# Substitutions in a minibinder against Streptomyces Cas8c/Csd1

The target was the type I-C CRISPR-associated protein Cas8c/Csd1 from Streptomyces, possibly a single domain of it.

Target sequence: MPLDDTRDTPGYVCGRIIAAYELIAAQAGQQLPPADLDLSATHPIYTIPRLRAGQVRQAIAHTRRQNPRGAARTEEYIADLVAKLDRFPERLDMKQRAEYVLGHAHQKVVGLPKGVASRSQTCWSTS

Starting binder sequence: QFYFLSEEEKEELYMRVLSKLKFKMANGELSEKQKEKATELLEEFIDNDLDDEVFEELKDIVNN

Folding the sequences together gives this model.
Amino acid sequence: MPLDDTRDTPGYVCGRIIAAYELIAAQAGQQLPPADLDLSATHPIYTIPRLRAGQVRQAIAHTRRQNPRGAARTEEYIADLVAKLDRFPERLDMKQRAEYVLGHAHQKVVGLPKGVASRSQTCWSTS
Amino acid sequence: QFYFLSEEEKEELYMRVLSKLKFKMANGELSEKQKEKATELLEEFIDNDLDDEVFEELKDIVNN
């Protein structure tokens, strides 16, 4: 399950971005709209900026109230992911959609970097 | 049924299977061995121009 941080292909990076957005929203007790998640797999140019400006921004603002350093690191991590792209693809072709699945799964399993959205040990004890 | 599908119908089938695979991989519905195999198959699928046999193995993971 190795996340490959050197893999800059558009589909892979888009998948990572969406997984990171889902994780950020979840930390604020929110879910991204399923329709936007489905559309992000095919037309990232429309969905990724919209989610960032809307629900993800709001989730980061929520996190900032409790953990301002974590929110800043979250914004930096997103910016670093986005910087891997010259532009958001208007459409993902089938190979890029397969890469999207890989990037999404790798990021989801690894989670966000340590310190981005630090939580108490409570999560460790519930499993 | 695969052999009578138009190119558009094939693409729709691919998208459906890839969407299910994304869900299962992300939500812990696959064993570690299945995740490892799915990753290898996705890489082969990407590298080998949407090979039909690779796709069938991906479908098997999604349906089992």

All structures and outcomes reflect a prediction model's view of the interface, and none was measured in the laboratory.

## E32N, T39V and L50K

In the starting binder, Thr39 on helix 2 rested against target Leu102, loop residue Leu50 touched target Met94, and Glu32 had no stable contact. The predicted verdict on this variant was reduced binding, and it was discarded. Val39 still reached Leu102, but Lys50 left Met94, and binder Asp49 lost its salt bridge to target Lys95. Replacing a nonpolar contact with a charge may have contributed, although no substitution was isolated.

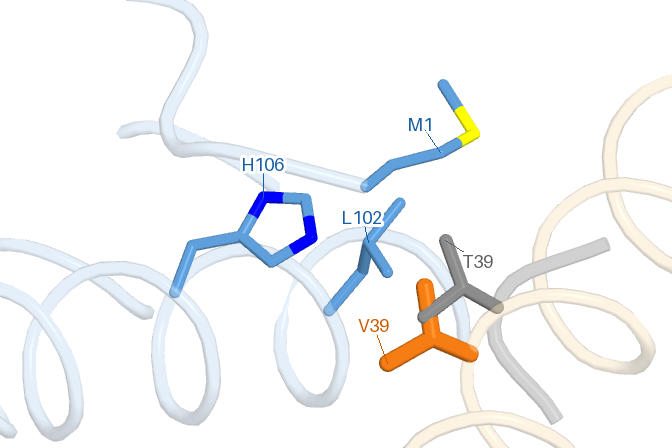
T39V near target Met1, Leu102 and His106, with the old side chain gray, the new one orange and target residues blue. Throughout, dashed lines are the polar contacts of just the one model drawn; a bond that most other predictions lack is treated as absent in the text.

## Q1S and Y14M

The binder's N-terminal Gln1 made no lasting contact, while Tyr14 on helix 1 lay against target Met94. The bottom line was improved predicted binding, and this variant became the current lead. Met14 kept the Met94 contact, and Ser1 made none. At target Lys95, binder Phe45 gained packing while Asp49 lost its salt bridge. Flexible methionine may have fitted well against Met94, but neither substitution could be credited alone.

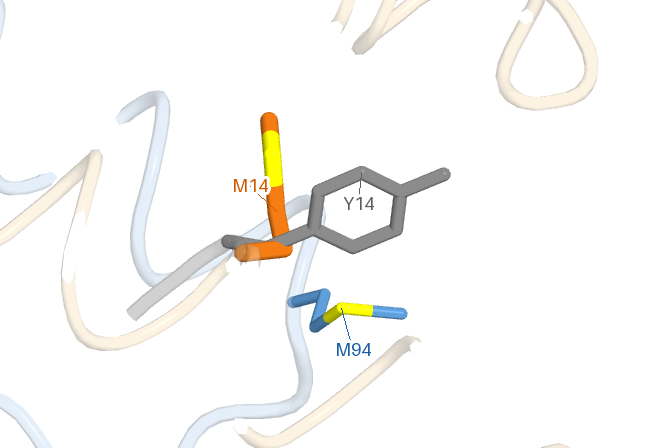
Y14M beside target Met94.

## M15G

Binder Met15, on helix 1, packed against target Arg97. The modelled effect of M15G on binding was an improvement, and it was carried forward. Gly15 hydrogen-bonded to Arg97 through its backbone. Glycine usually destabilizes a helix, but here removing the side chain probably gave the arginine access to the main chain.

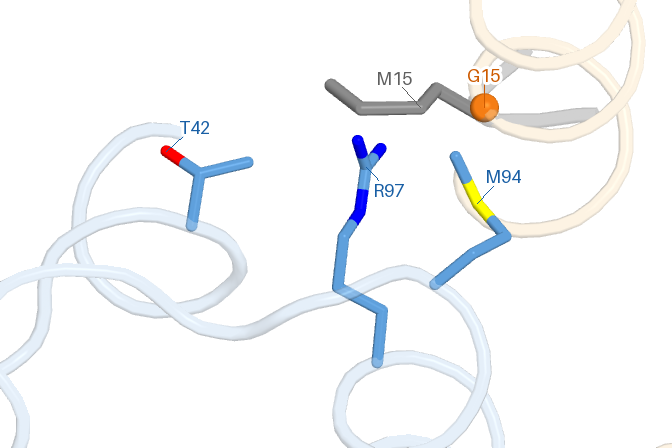
M15G with target Thr42, Met94 and Arg97.

## E43V, F45S and N48T

On binder helix 2, Glu43 formed a salt bridge with target Arg7 and touched Leu102, while Phe45 covered target Met94, Lys95 and Ala98. Binder loop residue Asn48 had a backbone hydrogen bond to Lys95. With these substitutions in place, the binder was predicted to hold the target far more loosely, so they were dropped. Val43 and Ser45 only grazed the target, Thr48 disengaged, and binder Leu18 lost Met94. Losing aromatic packing and polar links together probably explained the decline.

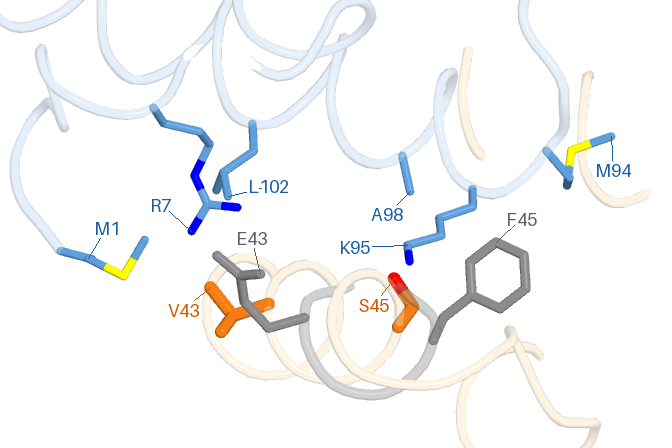
F45S and E43V with target Met1, Arg7, Met94, Lys95, Ala98 and Leu102.

## L18V

Binder Leu18, on helix 1, contacted target Met94, Arg97, Ala98 and Val101. As far as predicted binding went, L18V was strongly detrimental, and leucine was retained. Val18 reached only Met94 and Arg97, while binder Glu11 and Lys22 lost target Met94 and His104, respectively. The shorter, beta-branched valine apparently could not fill this central site.

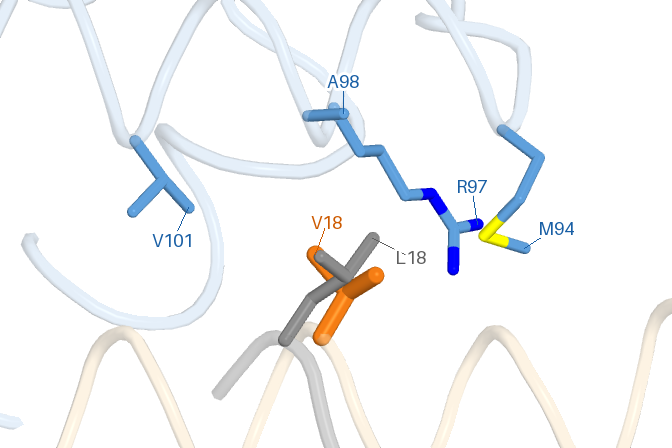
L18V with target Met94, Arg97, Ala98 and Val101.

## A26S

Ala26, late in binder helix 1, lightly brushed target His104 and Lys108. The computed verdict on A26S was essentially unchanged binding, and the current lead stood. Ser26 formed a hydrogen bond to His104. At the interface edge, such a bond may offer little over the bonds to water that it replaces.

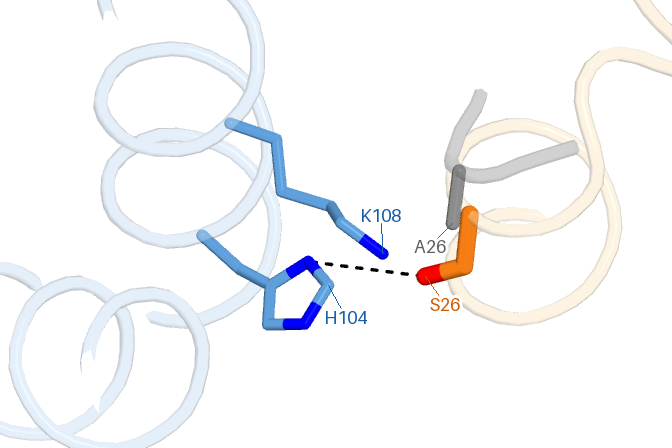
A26S with target His104 and Lys108.

## G15E and F45N

Binder Gly15 supplied the backbone bond to target Arg97, and Phe45 lay over target Met94, Lys95 and Ala98. The bottom line was much poorer predicted binding, and the pair was rejected. Neither new residue held a contact, and the binder shifted, taking Glu11, Met14 and Leu18 off target Met94. Binder Asp47 paired with Lys95 and binder Phe55 met Met94 and Arg97, but these gains apparently could not replace the original anchors.

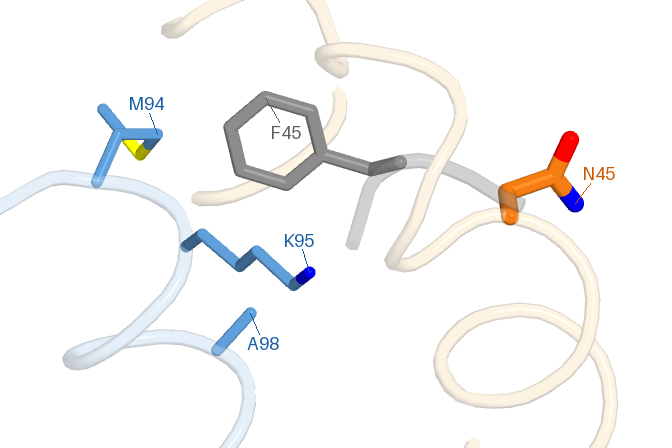
F45N with target Met94, Lys95 and Ala98.

## A26S, K35M and I61L

Binder Ala26 skimmed target His104 and Lys108, whereas Lys35 on helix 2 and Ile61 on helix 3 had no regular partner. In the model, this combination was a wash for binding and was not kept. Ser26 bonded to His104 and packed against Lys108, and Met35 reached target Met1, but binder Gly15 lost its bond to target Arg97. The peripheral gains and this loss may have cancelled.

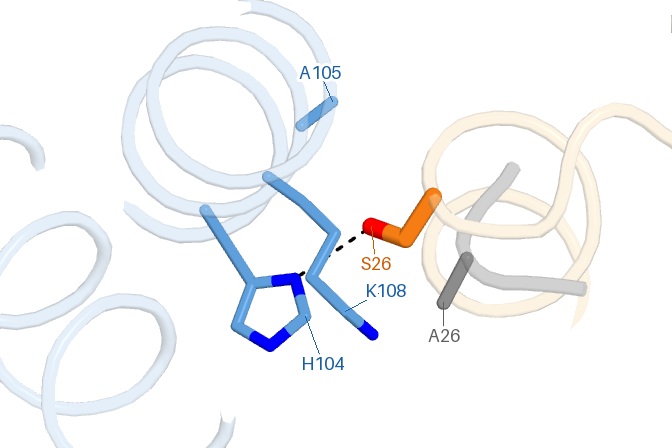
A26S with target His104, Ala105 and Lys108.

## F23G

Phe23, on binder helix 1, made no persistent contact with the target. With F23G introduced, the binder was expected to bind about as before, and the current lead remained. Gly23 made no contact either, suggesting that this position contributed little to the interface.

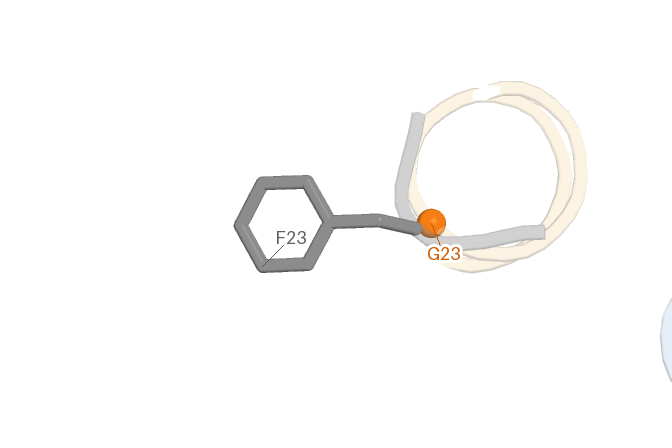
F23G, with no target residue near enough to be drawn.

## K22V, E43Q and I46Y

Binder Lys22 on helix 1 lay along target Tyr100, Val101 and His104. On helix 2, Glu43 paired with target Arg7, and Ile46 touched target Ala98 and Glu99. For predicted binding, the set was highly detrimental and was abandoned. Val22 lost His104, and Gln43 reduced the salt bridge to a hydrogen bond. Tyr46 gained hydrogen bonds to target Lys95 and Glu99 but left Ala98. The added bonds seemingly could not offset the loss of close packing and charge pairing.

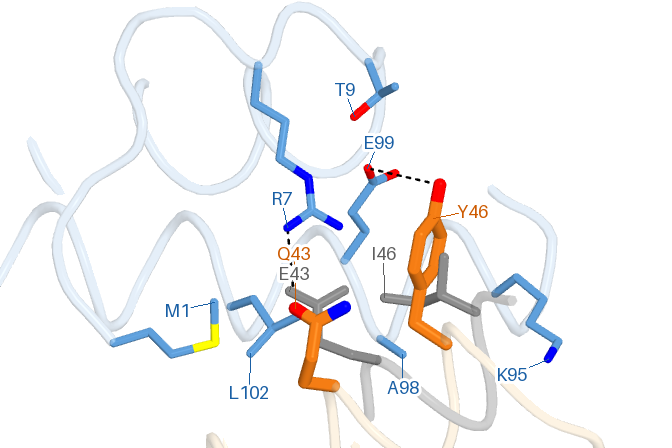
I46Y and E43Q with target Arg7, Lys95, Ala98, Glu99 and Leu102.

## T39K and N64Q

Binder Thr39 sat against target Leu102, and the C-terminal Asn64 had no stable contact. The verdict was greatly reduced predicted binding, so neither substitution was kept. Lys39 touched target Met1 and Leu102, while Gln64 stayed free. The binder moved, pulling Glu11 and Met14 from target Met94 and Gly15 from target Arg97. This displacement of helix 1 probably outweighed new contacts elsewhere, though its cause was unclear.

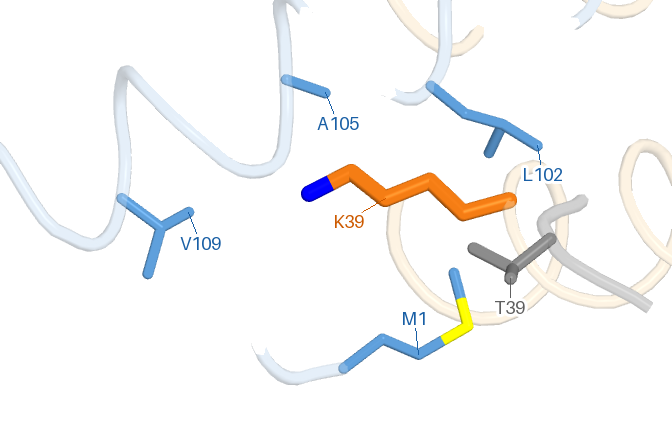
T39K with target Met1, Leu102, Ala105 and Val109.

## L18I, M25L and E43W

Binder Leu18 spanned the target surface from Met94 to Val101, Met25 on the same helix touched target Ala105, and Glu43 paired with target Arg7. The modelled effect on binding was an impairment, and the variant was set aside. Ile18 lost Val101, which Leu25 only grazed after leaving Ala105. Trp43 packed against target Arg7, Tyr12 and Leu102, and binder Lys22 traded target His104 for Ala41 and a salt bridge to Asp38. Poorer reach at position 18 and loss of the Arg7 charge pair were both plausible causes.

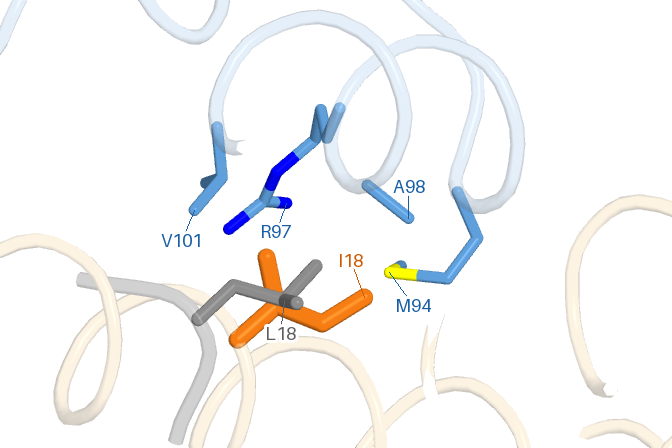
L18I with target Met94, Arg97, Ala98 and Val101.

## E11M, K22H and A26S

Along binder helix 1, Glu11 formed a salt bridge with target Arg91 and touched Met94, Lys22 contacted target Tyr100, Val101 and His104, and Ala26 brushed target His104 and Lys108. Once these substitutions were made, the binder was predicted to bind more tightly and became the current lead.

Met11 kept Met94 without the salt bridge, His22 retained all three partners, and Ser26 made a backbone hydrogen bond to Lys108. Binder Ser19 also bonded to target Arg97, although binder Leu18, Met25 and Leu42 lost target Val101, Ala105 and Ala98, respectively. Because A26S alone had been neutral, the gain probably involved nonpolar Met11 beside Met94, the His22 ring beside aromatic neighbours, or the combination.

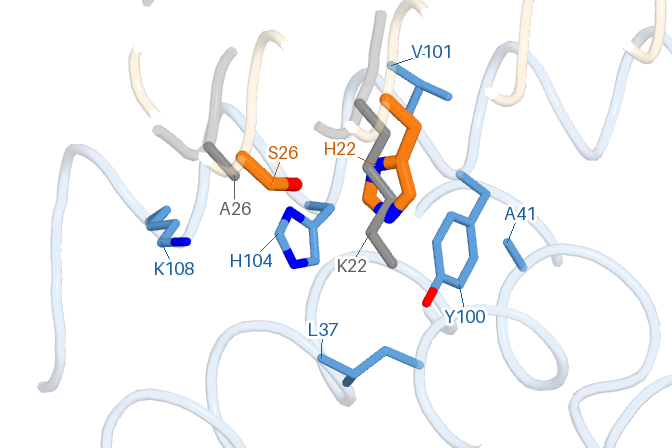
K22H and A26S with target Tyr100, Val101, His104 and Lys108.

## L18Y, S26N and I46L

Binder Leu18 now touched target Met94, Arg97 and Ala98, Ser26 bonded to target Lys108, and Ile46 met target Ala98 and Glu99. In terms of computed binding, this variant was severely detrimental and was dropped. Tyr18 bonded to the Met94 backbone and reached target Val101, Leu46 added target Lys95, and Asn26 made only glancing contacts. Binder His22 lost Val101, and binder Asn48 lost its bond to Lys95. The bulkier tyrosine may have crowded the centre, but its effect was not isolated.

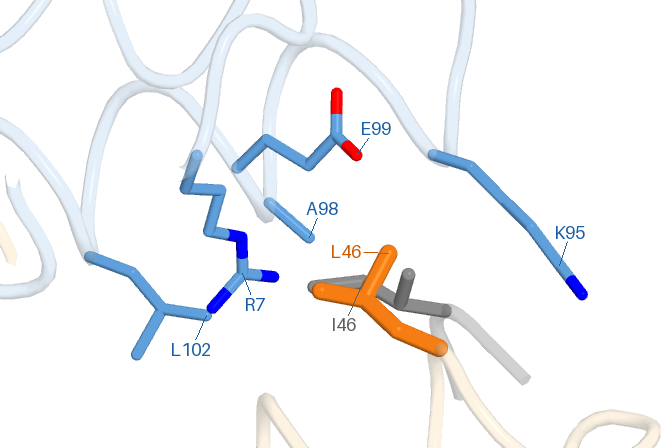
I46L with target Arg7, Lys95, Ala98, Glu99 and Leu102.

## K20R and E32P

Neither Lys20 on binder helix 1 nor Glu32 on helix 2 consistently engaged the target. The bottom line was that predicted binding was essentially unaffected, and the current lead stayed. Both new residues remained off the interface, though binder Leu42 regained target Ala98. Proline was perhaps tolerated because it lay near the start of its helix.

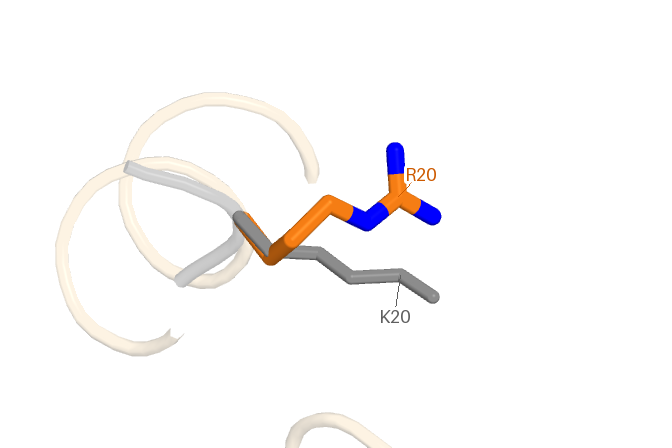
K20R, with no target residue close enough to appear.

## M14Y and T39R

Binder Met14, here returned to tyrosine, contacted target Met94, and Thr39 contacted target Leu102. The pair amounted to a predicted wash for binding and was not adopted. Tyr14 kept Met94, while Arg39 extended to target Ala105, His106 and Val109. Binder Ile46 and Leu50 gained packing as Leu18 and Phe45 lost some, suggesting a redistribution without net benefit. Positive charge at position 39 therefore seemed insufficient to explain the T39K variant's result.

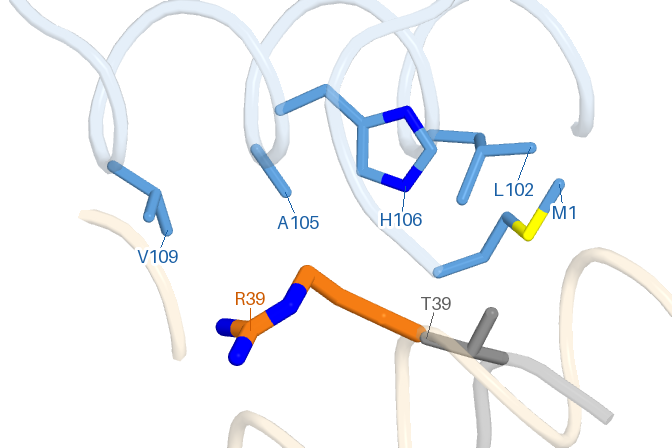
T39R with target Met1, Leu102, Ala105, His106 and Val109.

## G15Q and I46F

Binder Gly15 bonded through its backbone to target Arg97, and Ile46 rested on target Ala98 and Glu99. The modelled verdict was sharply reduced binding, and both original residues were kept. Gln15 packed against target Met94 and Arg97 without the backbone bond, and Phe46 exchanged Ala98 for target Lys95. Despite peripheral gains, binder Leu18 lost Met94 and His22 lost target Val101. Extra bulk at either position may have prevented a close approach.

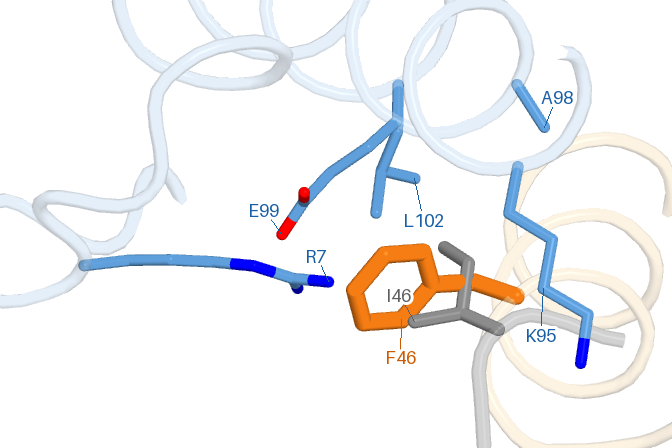
I46F with target Arg7, Lys95, Ala98, Glu99 and Leu102.

## L42Y

Leu42, on binder helix 2, nestled against target Val101 and Leu102. The bottom line on L42Y was far poorer predicted binding, and it was rejected. The binder could not be placed reliably, so no new contacts could be assigned. The larger, hydroxyl-bearing ring probably did not fit this nonpolar site.

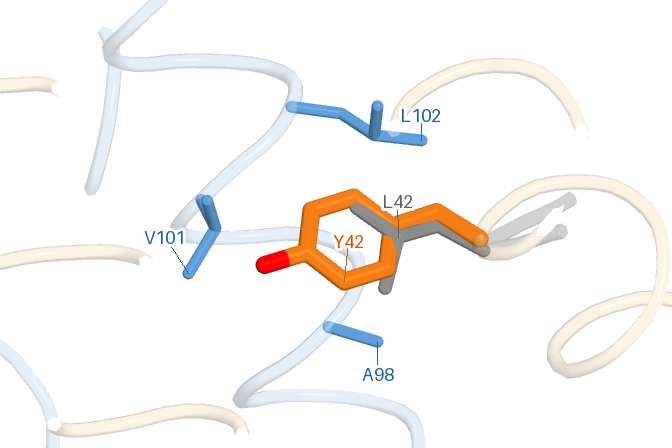
L42Y with target Ala98, Val101 and Leu102.

## T39F

Binder Thr39 touched only target Leu102. The expected effect of T39F on binding was negligible, and threonine was retained. Phe39 kept Leu102 and added target Met1, Ala105 and His106, while binder Met25 regained Ala105. The site appeared open enough for a ring, but the contacts did not explain why extra packing brought no gain.

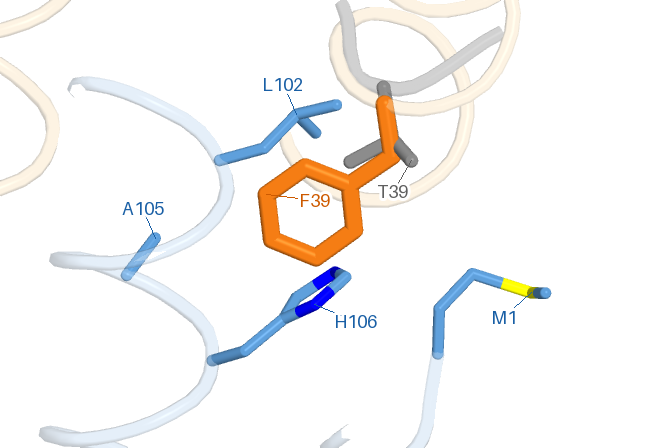
T39F with target Met1, Leu102, Ala105 and His106.

## Q1S, E11M, Y14M, M15G, K22H and A26S together

The best design carried these six substitutions. Its predicted binding was far better than that of the starting binder, and its interface was modelled with confidence.

Final binder sequence: SFYFLSEEEKMELMGRVLSKLHFKMSNGELSEKQKEKATELLEEFIDNDLDDEVFEELKDIVNN

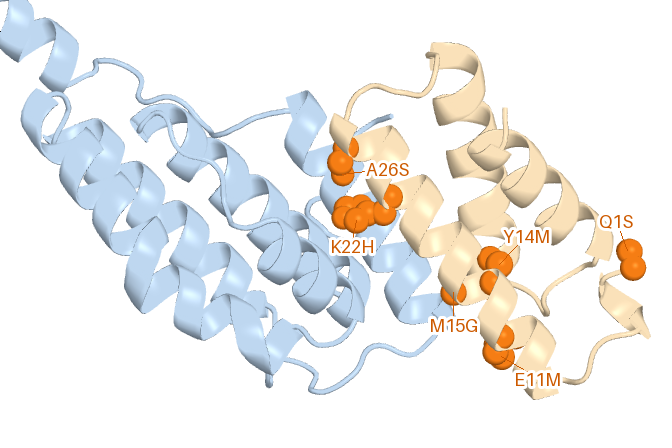
The final complex, with the target pale blue, the binder pale orange and side chains that differ from the start as orange spheres.

The predictions favored two binder helices packed closely against the target's helical surface from Met94 to Leu102. Leucine suited binder positions 18 and 42, where L18V and L42Y were each very damaging alone. Aromatic Phe45 over target Met94, Lys95 and Ala98, compact Ile46 beside Ala98, and acidic Glu43 opposite target Arg7 also appeared worth preserving, although they were changed only in combinations.

On helix 1, the models preferred glycine at position 15, which left the backbone accessible to target Arg97, and Ser19 bonded to the same arginine. Binder Met11 and Met14 near target Met94, His22 near target Tyr100 and His104, and Ser26 near target Lys108 were favored only as parts of combined variants. Substitutions at binder positions 20 and 23, and added contacts from position 39, brought no predicted benefit. The predictions argued against resizing the central hydrophobic side chains, making them polar, restoring a side chain at position 15, or giving up the charge pair with target Arg7.